# Shaping a minibinder against a Chitinophaga thioredoxin

The surface our binder covers combines exposed tryptophans, a loop of glycines and isoleucines, a helix bearing charged side chains, and a stretch near the N-terminus. It belongs to a Chitinophaga protein annotated as a thiol-disulfide isomerase or thioredoxin. Every structure and binding outcome here is computed, and none is measured.

Target: MKKILLTGVVIIALAQILSAQKLYSFLDNGEPVNKYPAVTWLKESGITKFEQDKIYVIELWATWCKPCIKSMPHMSELATKFKGKITFISQGVWESDTAKVRQFITDHAAFFTNSMVAFDGGKDKADFDRNWLKPSGTIGIPRTFLIRNNKIAWITDPFVLTDEHLQMLVEGKLTAETAKAIVQKNKQ

Starting binder: MTLQEAFEELYEAGKAYTKEPGVRVPGVEDEEALLKIKDDPNPLYQRFYTAVINFRKARRAAQ

In silico complex, binder last:
Amino acid sequence: MKKILLTGVVIIALAQILSAQKLYSFLDNGEPVNKYPAVTWLKESGITKFEQDKIYVIELWATWCKPCIKSMPHMSELATKFKGKITFISQGVWESDTAKVRQFITDHAAFFTNSMVAFDGGKDKADFDRNWLKPSGTIGIPRTFLIRNNKIAWITDPFVLTDEHLQMLVEGKLTAETAKAIVQKNKQ
Amino acid sequence: MTLQEAFEELYEAGKAYTKEPGVRVPGVEDEEALLKIKDDPNPLYQRFYTAVINFRKARRAAQ
Repeated sequence: MKKILLTGVVIIALAQILSAQKLYSFLDNGEPVNKYPAVTWLKESGITKFEQDKIYVIELWATWCKPCIKSMPHMSELATKFKGKITFISQGVWESDTAKVRQFITDHAAFFTNSMVAFDGGKDKADFDRNWLKPSGTIGIPRTFLIRNNKIAWITDPFVLTDEHLQMLVEGKLTAETAKAIVQKNKQ
Repeated sequence: MTLQEAFEELYEAGKAYTKEPGVRVPGVEDEEALLKIKDDPNPLYQRFYTAVINFRKARRAAQ
């Protein structure tokens, strides 16, 4: 009885510790990415994984998120400027009304001209939540992920992100340090 | 409270907070933004603030 109870407690405690650490910090600046979580794609067939030689910008948004919507003209301009160099993904999150999401995209088609569009409102909407939102520590939106060489280069937001950052990303020169330097330069 | 439990509440509090019109969710280390909501009676802000404090405490205990 004592040996069985002790063994069971240790196994449970270890699983809880590993889960907490994994959910807490494993999608951060410099971390590898491979699989794109299962989501509903709204314009094209989408992607299931990141390609080594492609560059991605993933923007998290929702139809009810006023700051997200306010930033869409800026993000659309960036997507246009980097067309052919960067794959932009507009990833809807935390939506409960699929028809509202589809209507929003129709009503605002110009914002999505140069991006792939997805949302996590499918039959099993937990996959993006479990495999991207929670592991990345995402607790609010908008949030922007820059990806190059199957790694997260920088996590930011559309109010900080500039064309200079994306030019550095294309050139393979963007790090958290070089991104901060651009932010500081632009304040002058 | 375990680190897992604290993170799950922080996630749900942030998710609820981010739906509040006209505001952005503070980062868990953004002391300036957190101070602005610390004493605000809005229950969404208080839930989030408490969740940040509990998450930080659980993170320290797990180190």

The binder has 63 residues and three helices. Each round mutates the incumbent, the best design so far. Mutations always refer to the binder.

## Round 1: Thr18Gln/Lys19Arg

Judged against the starting design, Thr18Gln/Lys19Arg has a firmer predicted hold and becomes the incumbent. In helix 1, Gln18 keeps threonine's hydrogen bond to the backbone of target Ile141 and trades contact with Trp94 for packing against Ile141. Arg19, like lysine, lies against target Trp64. Its flat, charged tip may suit that ring better, but either mutation could be responsible.

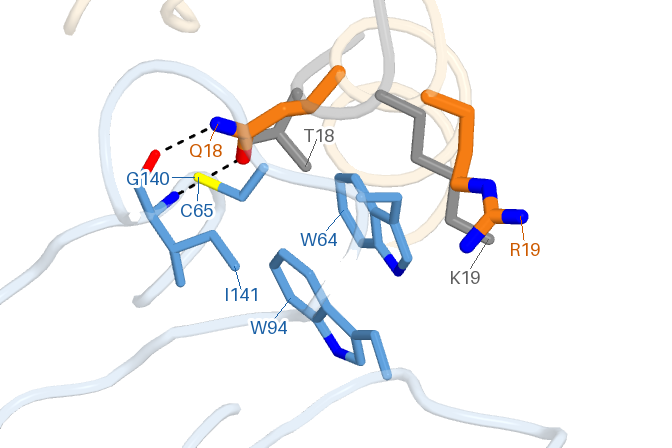
Thr18Gln/Lys19Arg by target Trp64, Trp94 and Ile141, with old side chains gray, new ones orange and target residues blue. Only one of the repeated predictions is pictured each time, with dashes for its possible hydrogen bonds; some don't hold up in repeat predictions, and the text doesn't count them.

## Round 2: Gln18Ile/Arg24Trp/Phe48Met

As I read the prediction, Gln18Ile/Arg24Trp/Phe48Met is a large loss for binding. No reliable complex emerges. Ile18 has no side-chain amide for hydrogen bonding, Trp24 cannot form the loop arginine's salt bridge to target Asp157, and Met48 replaces a helix 3 ring that meets target Ile139. We cannot apportion the blame.

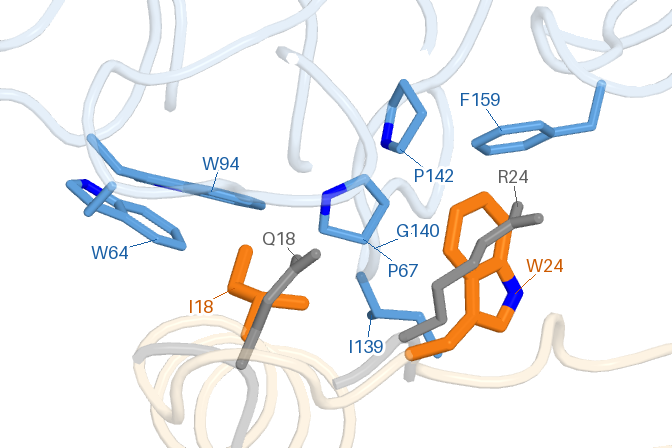
Gln18Ile/Arg24Trp near target Trp64, Pro67 and Phe159.

## Round 3: Gln4Asp/Gly14Ala/Arg24Gln

Here we examine Gln4Asp/Gly14Ala/Arg24Gln. Predicted binding is enhanced, and all three carry forward. In helix 1, Asp4 hydrogen-bonds to target Tyr24, where glutamine had no lasting contact. Ala14 rests its methyl against target Ile139, which glycine only grazed, and alanine generally steadies a helix. Gln24 gives up target Asp157 and Phe159, so that salt bridge appears dispensable here.

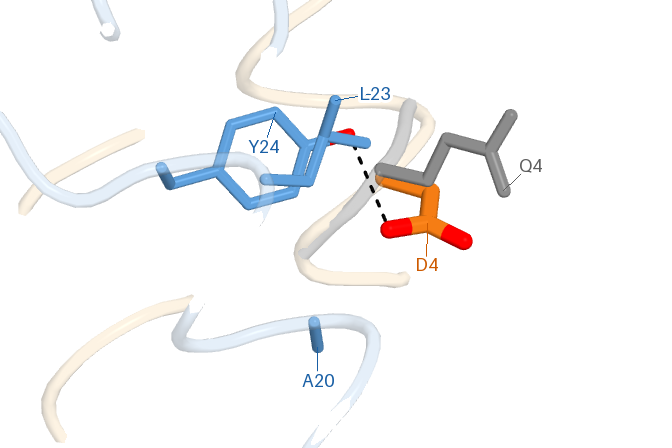
Gln4Asp beside target Ala20, Leu23 and Tyr24.

## Round 4: Arg19Lys/Val25Ile

With Arg19Lys/Val25Ile, computed affinity falls far below the incumbent's. Lys19 still meets target Trp64, while Ile25 only brushes target Ile139 and Gly140, where the loop's valine sat snugly. The contacts change too little to explain so large a drop.

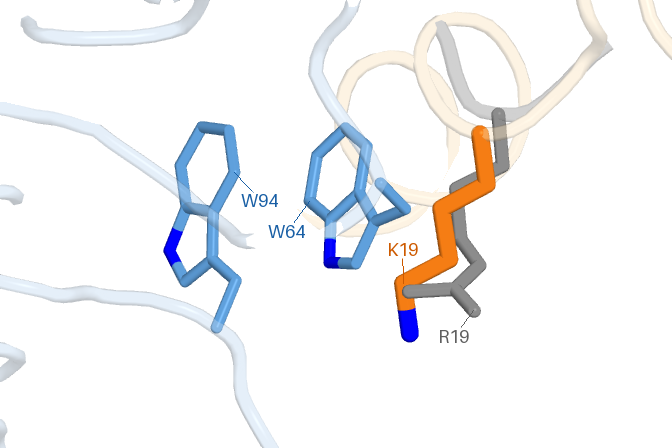
Arg19Lys with target Trp64 and Trp94.

## Round 5: Ala16Arg/Lys36Asp/Arg56Phe

Against the incumbent, Ala16Arg/Lys36Asp/Arg56Phe has a much looser modelled hold. None of the original residues, one in each helix, steadily touches the target. Phe56 now reaches target Ala13, the binder shifts, and its Val25 leaves target Ile139 and Gly140. The new hydrophobic contact may favor a poorer placement.

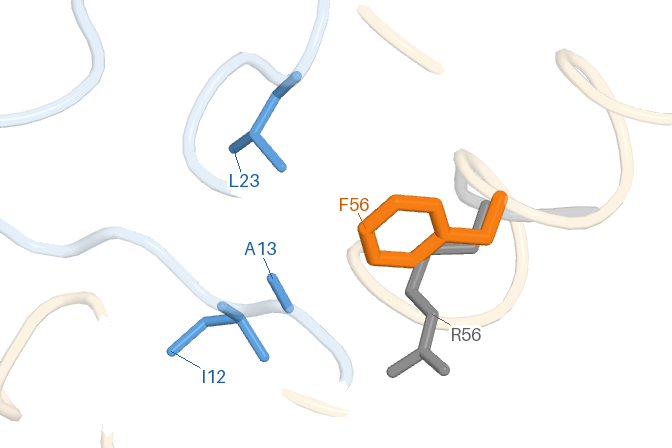
Arg56Phe near target Ile12, Ala13 and Leu23, with the old binder laid onto the new pose.

## Round 6: Leu10Met/Gln18Glu/Arg19Ile

To my eye, Leu10Met/Gln18Glu/Arg19Ile is a heavy loss for predicted binding. The binder finds no dependable placement. Leu10 normally covers target Ile139, and Arg19 target Trp64. Glu18 keeps glutamine's shape, but its charged side chain cannot donate a hydrogen bond, which may matter beside the target's backbone.

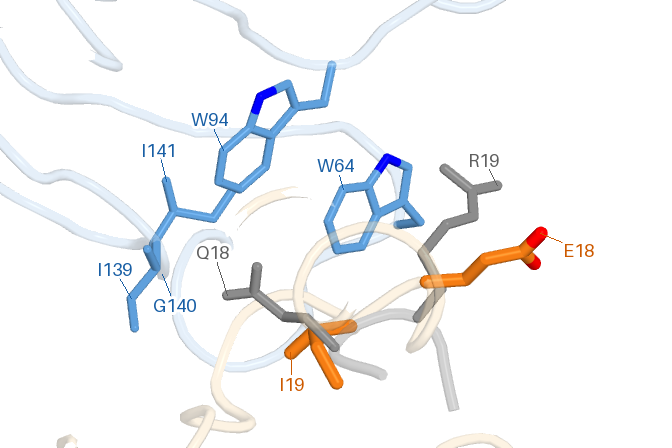
Gln18Glu/Arg19Ile laid onto the earlier pose, near target Trp64, Trp94 and Ile141.

## Round 7: Glu8Arg/Tyr11Glu/Gln18Ile

Next comes Glu8Arg/Tyr11Glu/Gln18Ile. Predicted binding is greatly diminished, and the complex is uncertain. In the incumbent's helix 1, Glu8 pairs with target Lys134, while Tyr11 hydrogen-bonds to target Trp94 and Asp129 and nestles against Leu133. The mutations would bring positive charge toward Lys134 and negative charge toward Asp129, so repulsion is plausible. Gln18's amide goes too.

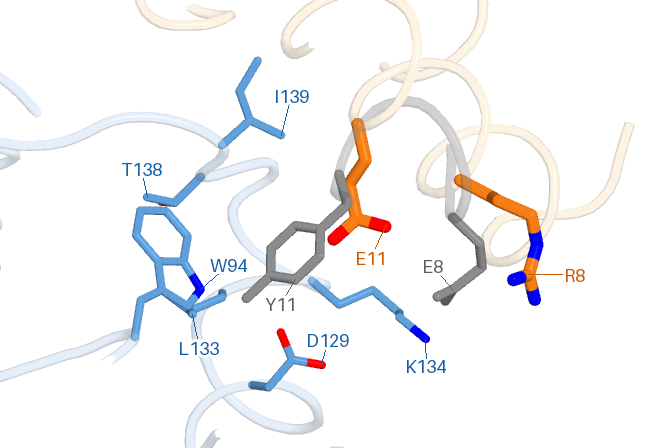
Tyr11Glu/Glu8Arg with target Trp94, Asp129 and Lys134.

## Round 8: Phe7Lys/Tyr11Phe/Phe55Trp

For Phe7Lys/Tyr11Phe/Phe55Trp, expected affinity drops sharply, with no trustworthy arrangement of the chains. Lys7 puts a charge where a ring lay among target Tyr24, Lys134, Gly137 and Ile139. Phe11 lacks tyrosine's hydrogen-bonding hydroxyl. Both are likelier causes than Trp55, whose predecessor in helix 3 has no steady target contact.

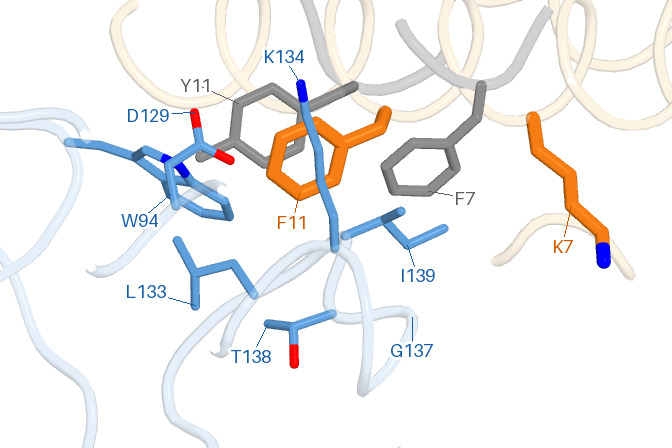
Tyr11Phe/Phe7Lys with target Trp94, Asp129, Lys134 and Ile139.

## Round 9: Lys15Arg/Val25Ile/Pro41Asp

Compared with the incumbent, Lys15Arg/Val25Ile/Pro41Asp has a firmer predicted hold and takes its place. Arg15 in helix 1 keeps lysine's contact with target Trp94, perhaps stacking better on the ring. Ile25 meets target Ile139 but leaves Gly140, and loop residue Asp41 makes no lasting contact. Val25Ile is evidently tolerated here, which turns suspicion in round 4 toward Arg19Lys.

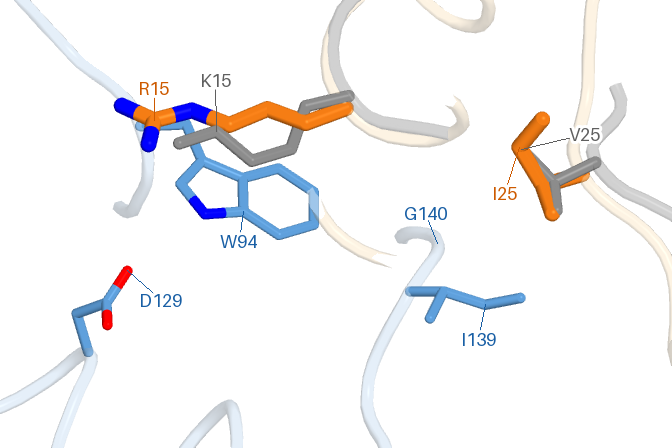
Lys15Arg/Val25Ile with target Trp94, Ile139 and Gly140.

## Round 10: Ala16Gln/Pro21Glu/Tyr49Arg

The way I see it, Ala16Gln/Pro21Glu/Tyr49Arg makes little difference to predicted binding, and the incumbent stays. These positions, in helix 1, the following loop and helix 3, lack steady target contacts before and after. That probably explains the tolerance, although a few contacts elsewhere rearrange.

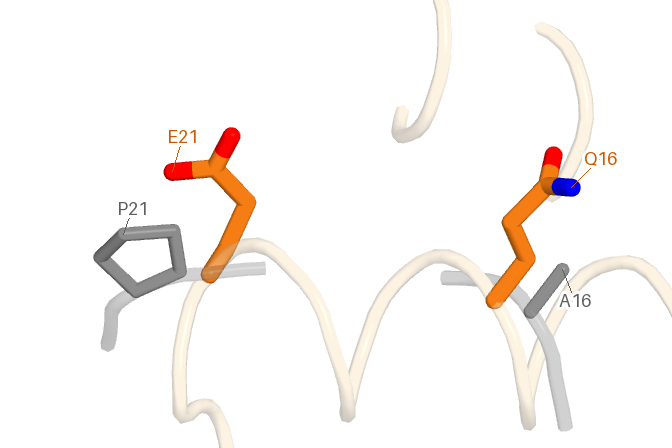
Ala16Gln/Pro21Glu, with no target residue close enough to draw.

## Round 11: Leu3Ile/Asp4Phe/Phe7Leu

Now consider Leu3Ile/Asp4Phe/Phe7Leu. Modelled binding is much diminished. Ile3 moves from target Leu23 to Tyr24, and Phe4 finds target Ala20 and Leu23, but Leu7 keeps none of phenylalanine's contacts. The binder shifts, and its Gln18 loses a hydrogen bond to the backbone of target Ile139. Extra hydrophobic contact at the helix's tip apparently cannot replace the ring at position 7.

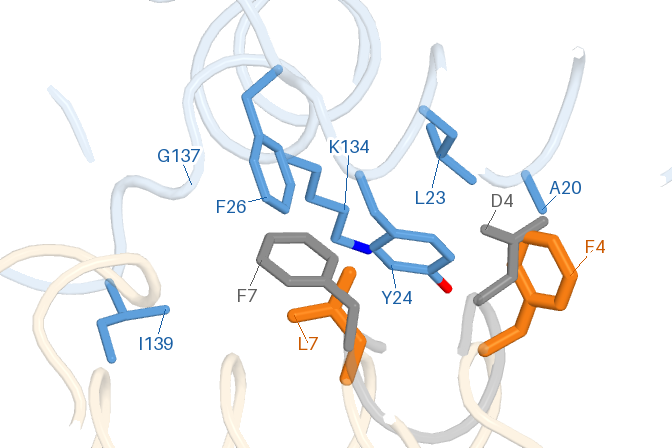
Phe7Leu/Asp4Phe with target Leu23, Tyr24, Lys134 and Ile139.

## Round 12: Leu3Met/Leu10Tyr/Ile25Phe

With Leu3Met/Leu10Tyr/Ile25Phe, predicted affinity ends far below the incumbent's, and no convincing complex forms. Met3 replaces a leucine touching target Leu23. Leu10 and Ile25 both fit against target Ile139, so aromatic rings at both positions may overcrowd it.

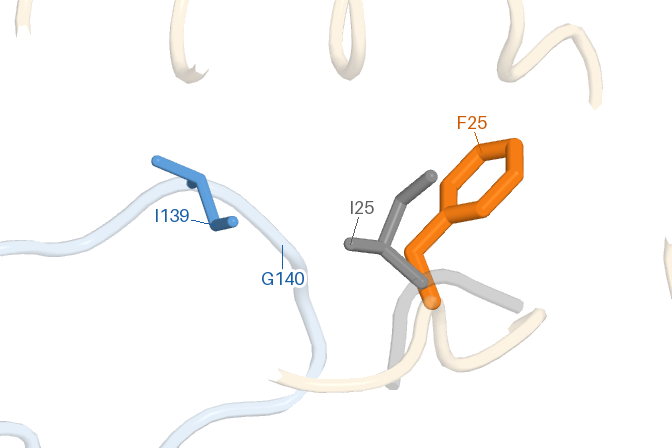
Ile25Phe laid onto the earlier pose, beside target Ile139 and Gly140.

## Round 13: Ala33Glu/Arg56Gln

Judged against the incumbent, Ala33Glu/Arg56Gln has a looser computed hold. Neither position, in helices 2 and 3, steadily touches the target in either form, so contacts offer no explanation. Arg56 also changes in round 5, which hints at an indirect role.

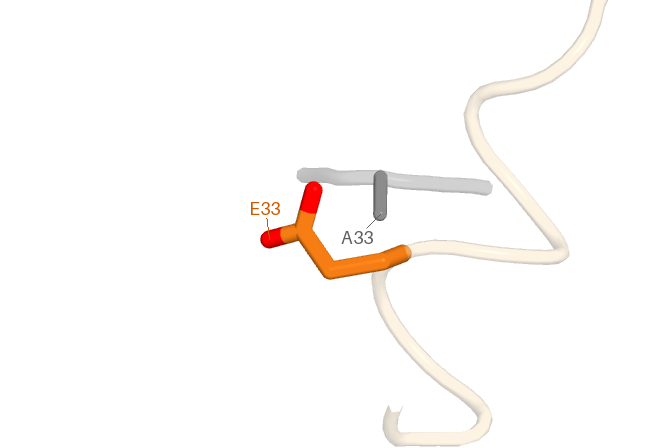
Ala33Glu, with no target residue near enough to show.

## Round 14: Arg15Lys/Gln18Asn/Arg19Lys

I read Arg15Lys/Gln18Asn/Arg19Lys as a large loss for predicted binding. Both lysines still meet the target's tryptophans, and Lys15 even gains a salt bridge to target Asp129. However, the shorter Asn18 bonds to the backbone of target Ile139 without reaching Ile141. The binder shifts, and its Phe7 and Ile25 both leave Ile139, which may outweigh the new ion pair.

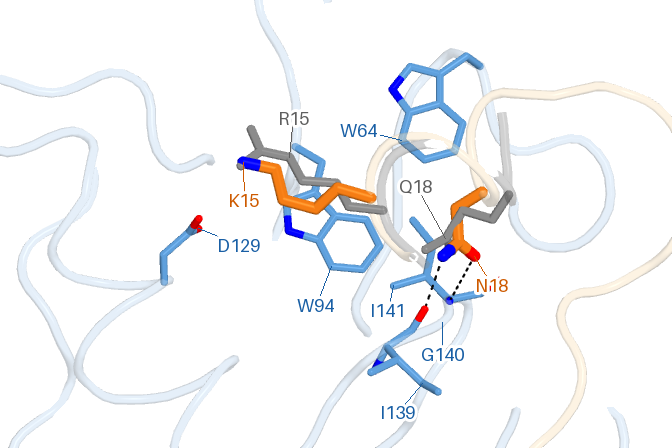
Gln18Asn/Arg15Lys with target Trp94, Asp129, Ile139 and Ile141.

## Round 15: Gln18Arg/Arg19Gln/Arg59Lys

Here the variant is Gln18Arg/Arg19Gln/Arg59Lys. Expected binding is strongly diminished. Arg18 keeps the hydrogen bond to target Ile139 but loses the one to Ile141, suggesting that length cannot substitute for glutamine's amide, which both donates and accepts. Gln19 lets go of target Trp64. Position 59 in helix 3 stays out of steady contact.

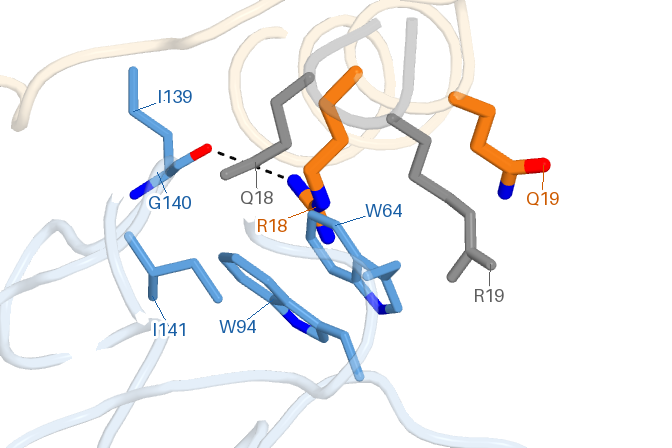
Gln18Arg/Arg19Gln with target Trp64, Trp94, Ile139 and Ile141.

## Round 16: Tyr11Arg/Arg19Lys/Val28Ile

For Tyr11Arg/Arg19Lys/Val28Ile, modelled affinity decreases steeply. Arg11 touches target Trp94 but loses tyrosine's hydrogen bonds and its fit against target Leu133 and Lys134. Lys19 leaves target Trp64, while loop residue Ile28 finds target Gly137. The binder shifts, and Asp4 replaces Glu8 as the partner of target Lys134. Tyrosine's ring and hydroxyl probably help fix the helix in place.

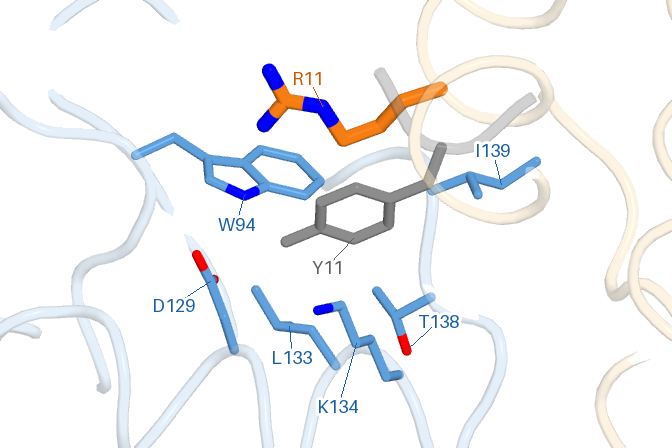
Tyr11Arg with target Trp94, Asp129, Leu133 and Lys134.

## The resulting design

The best design is the one from round 9, carrying Gln4Asp/Gly14Ala/Lys15Arg/Thr18Gln/Lys19Arg/Arg24Gln/Val25Ile/Pro41Asp. It is predicted to bind far better than the start, with a confidently modelled interface.

Final binder: MTLDEAFEELYEAARAYQREPGVQIPGVEDEEALLKIKDDDNPLYQRFYTAVINFRKARRAAQ

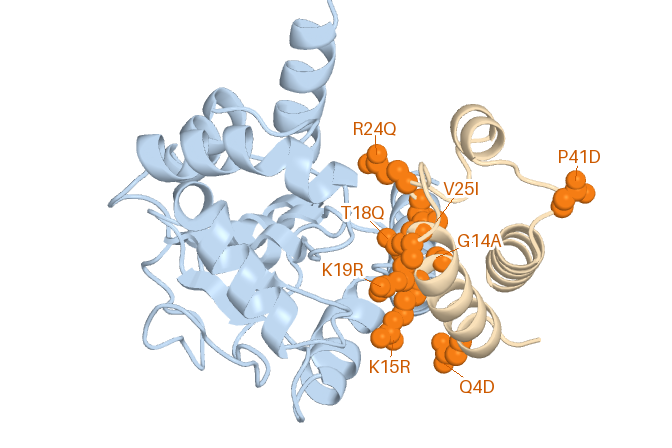
The final complex, with the target pale blue, the binder pale orange and side chains that differ from the start as orange spheres.

## What this target wants

The predictions favor an interface carried by binder helix 1, though the mutations come in groups and individual roles remain inferences. They favor an aromatic Phe7 and compact aliphatic residues at 10, 14 and 25 around target Ile139. They favor Tyr11, with its hydroxyl toward target Trp94 and Asp129, and an acidic Glu8 opposite target Lys134. Further along, they prefer Gln18 bonding to the backbone of target Ile139 and Ile141, flanked by Arg15 against target Trp94 and Arg19 against target Trp64.

They disfavor variants that replace Phe7, Tyr11, Gln18 or Arg19, even conservatively, or that crowd target Ile139 with rings at 10 and 25. Binder positions 16, 21 and 49 look tolerant, but Arg56 deserves caution despite lacking steady contacts. Above all, avoid trading the established placement of helix 1 for a new contact elsewhere.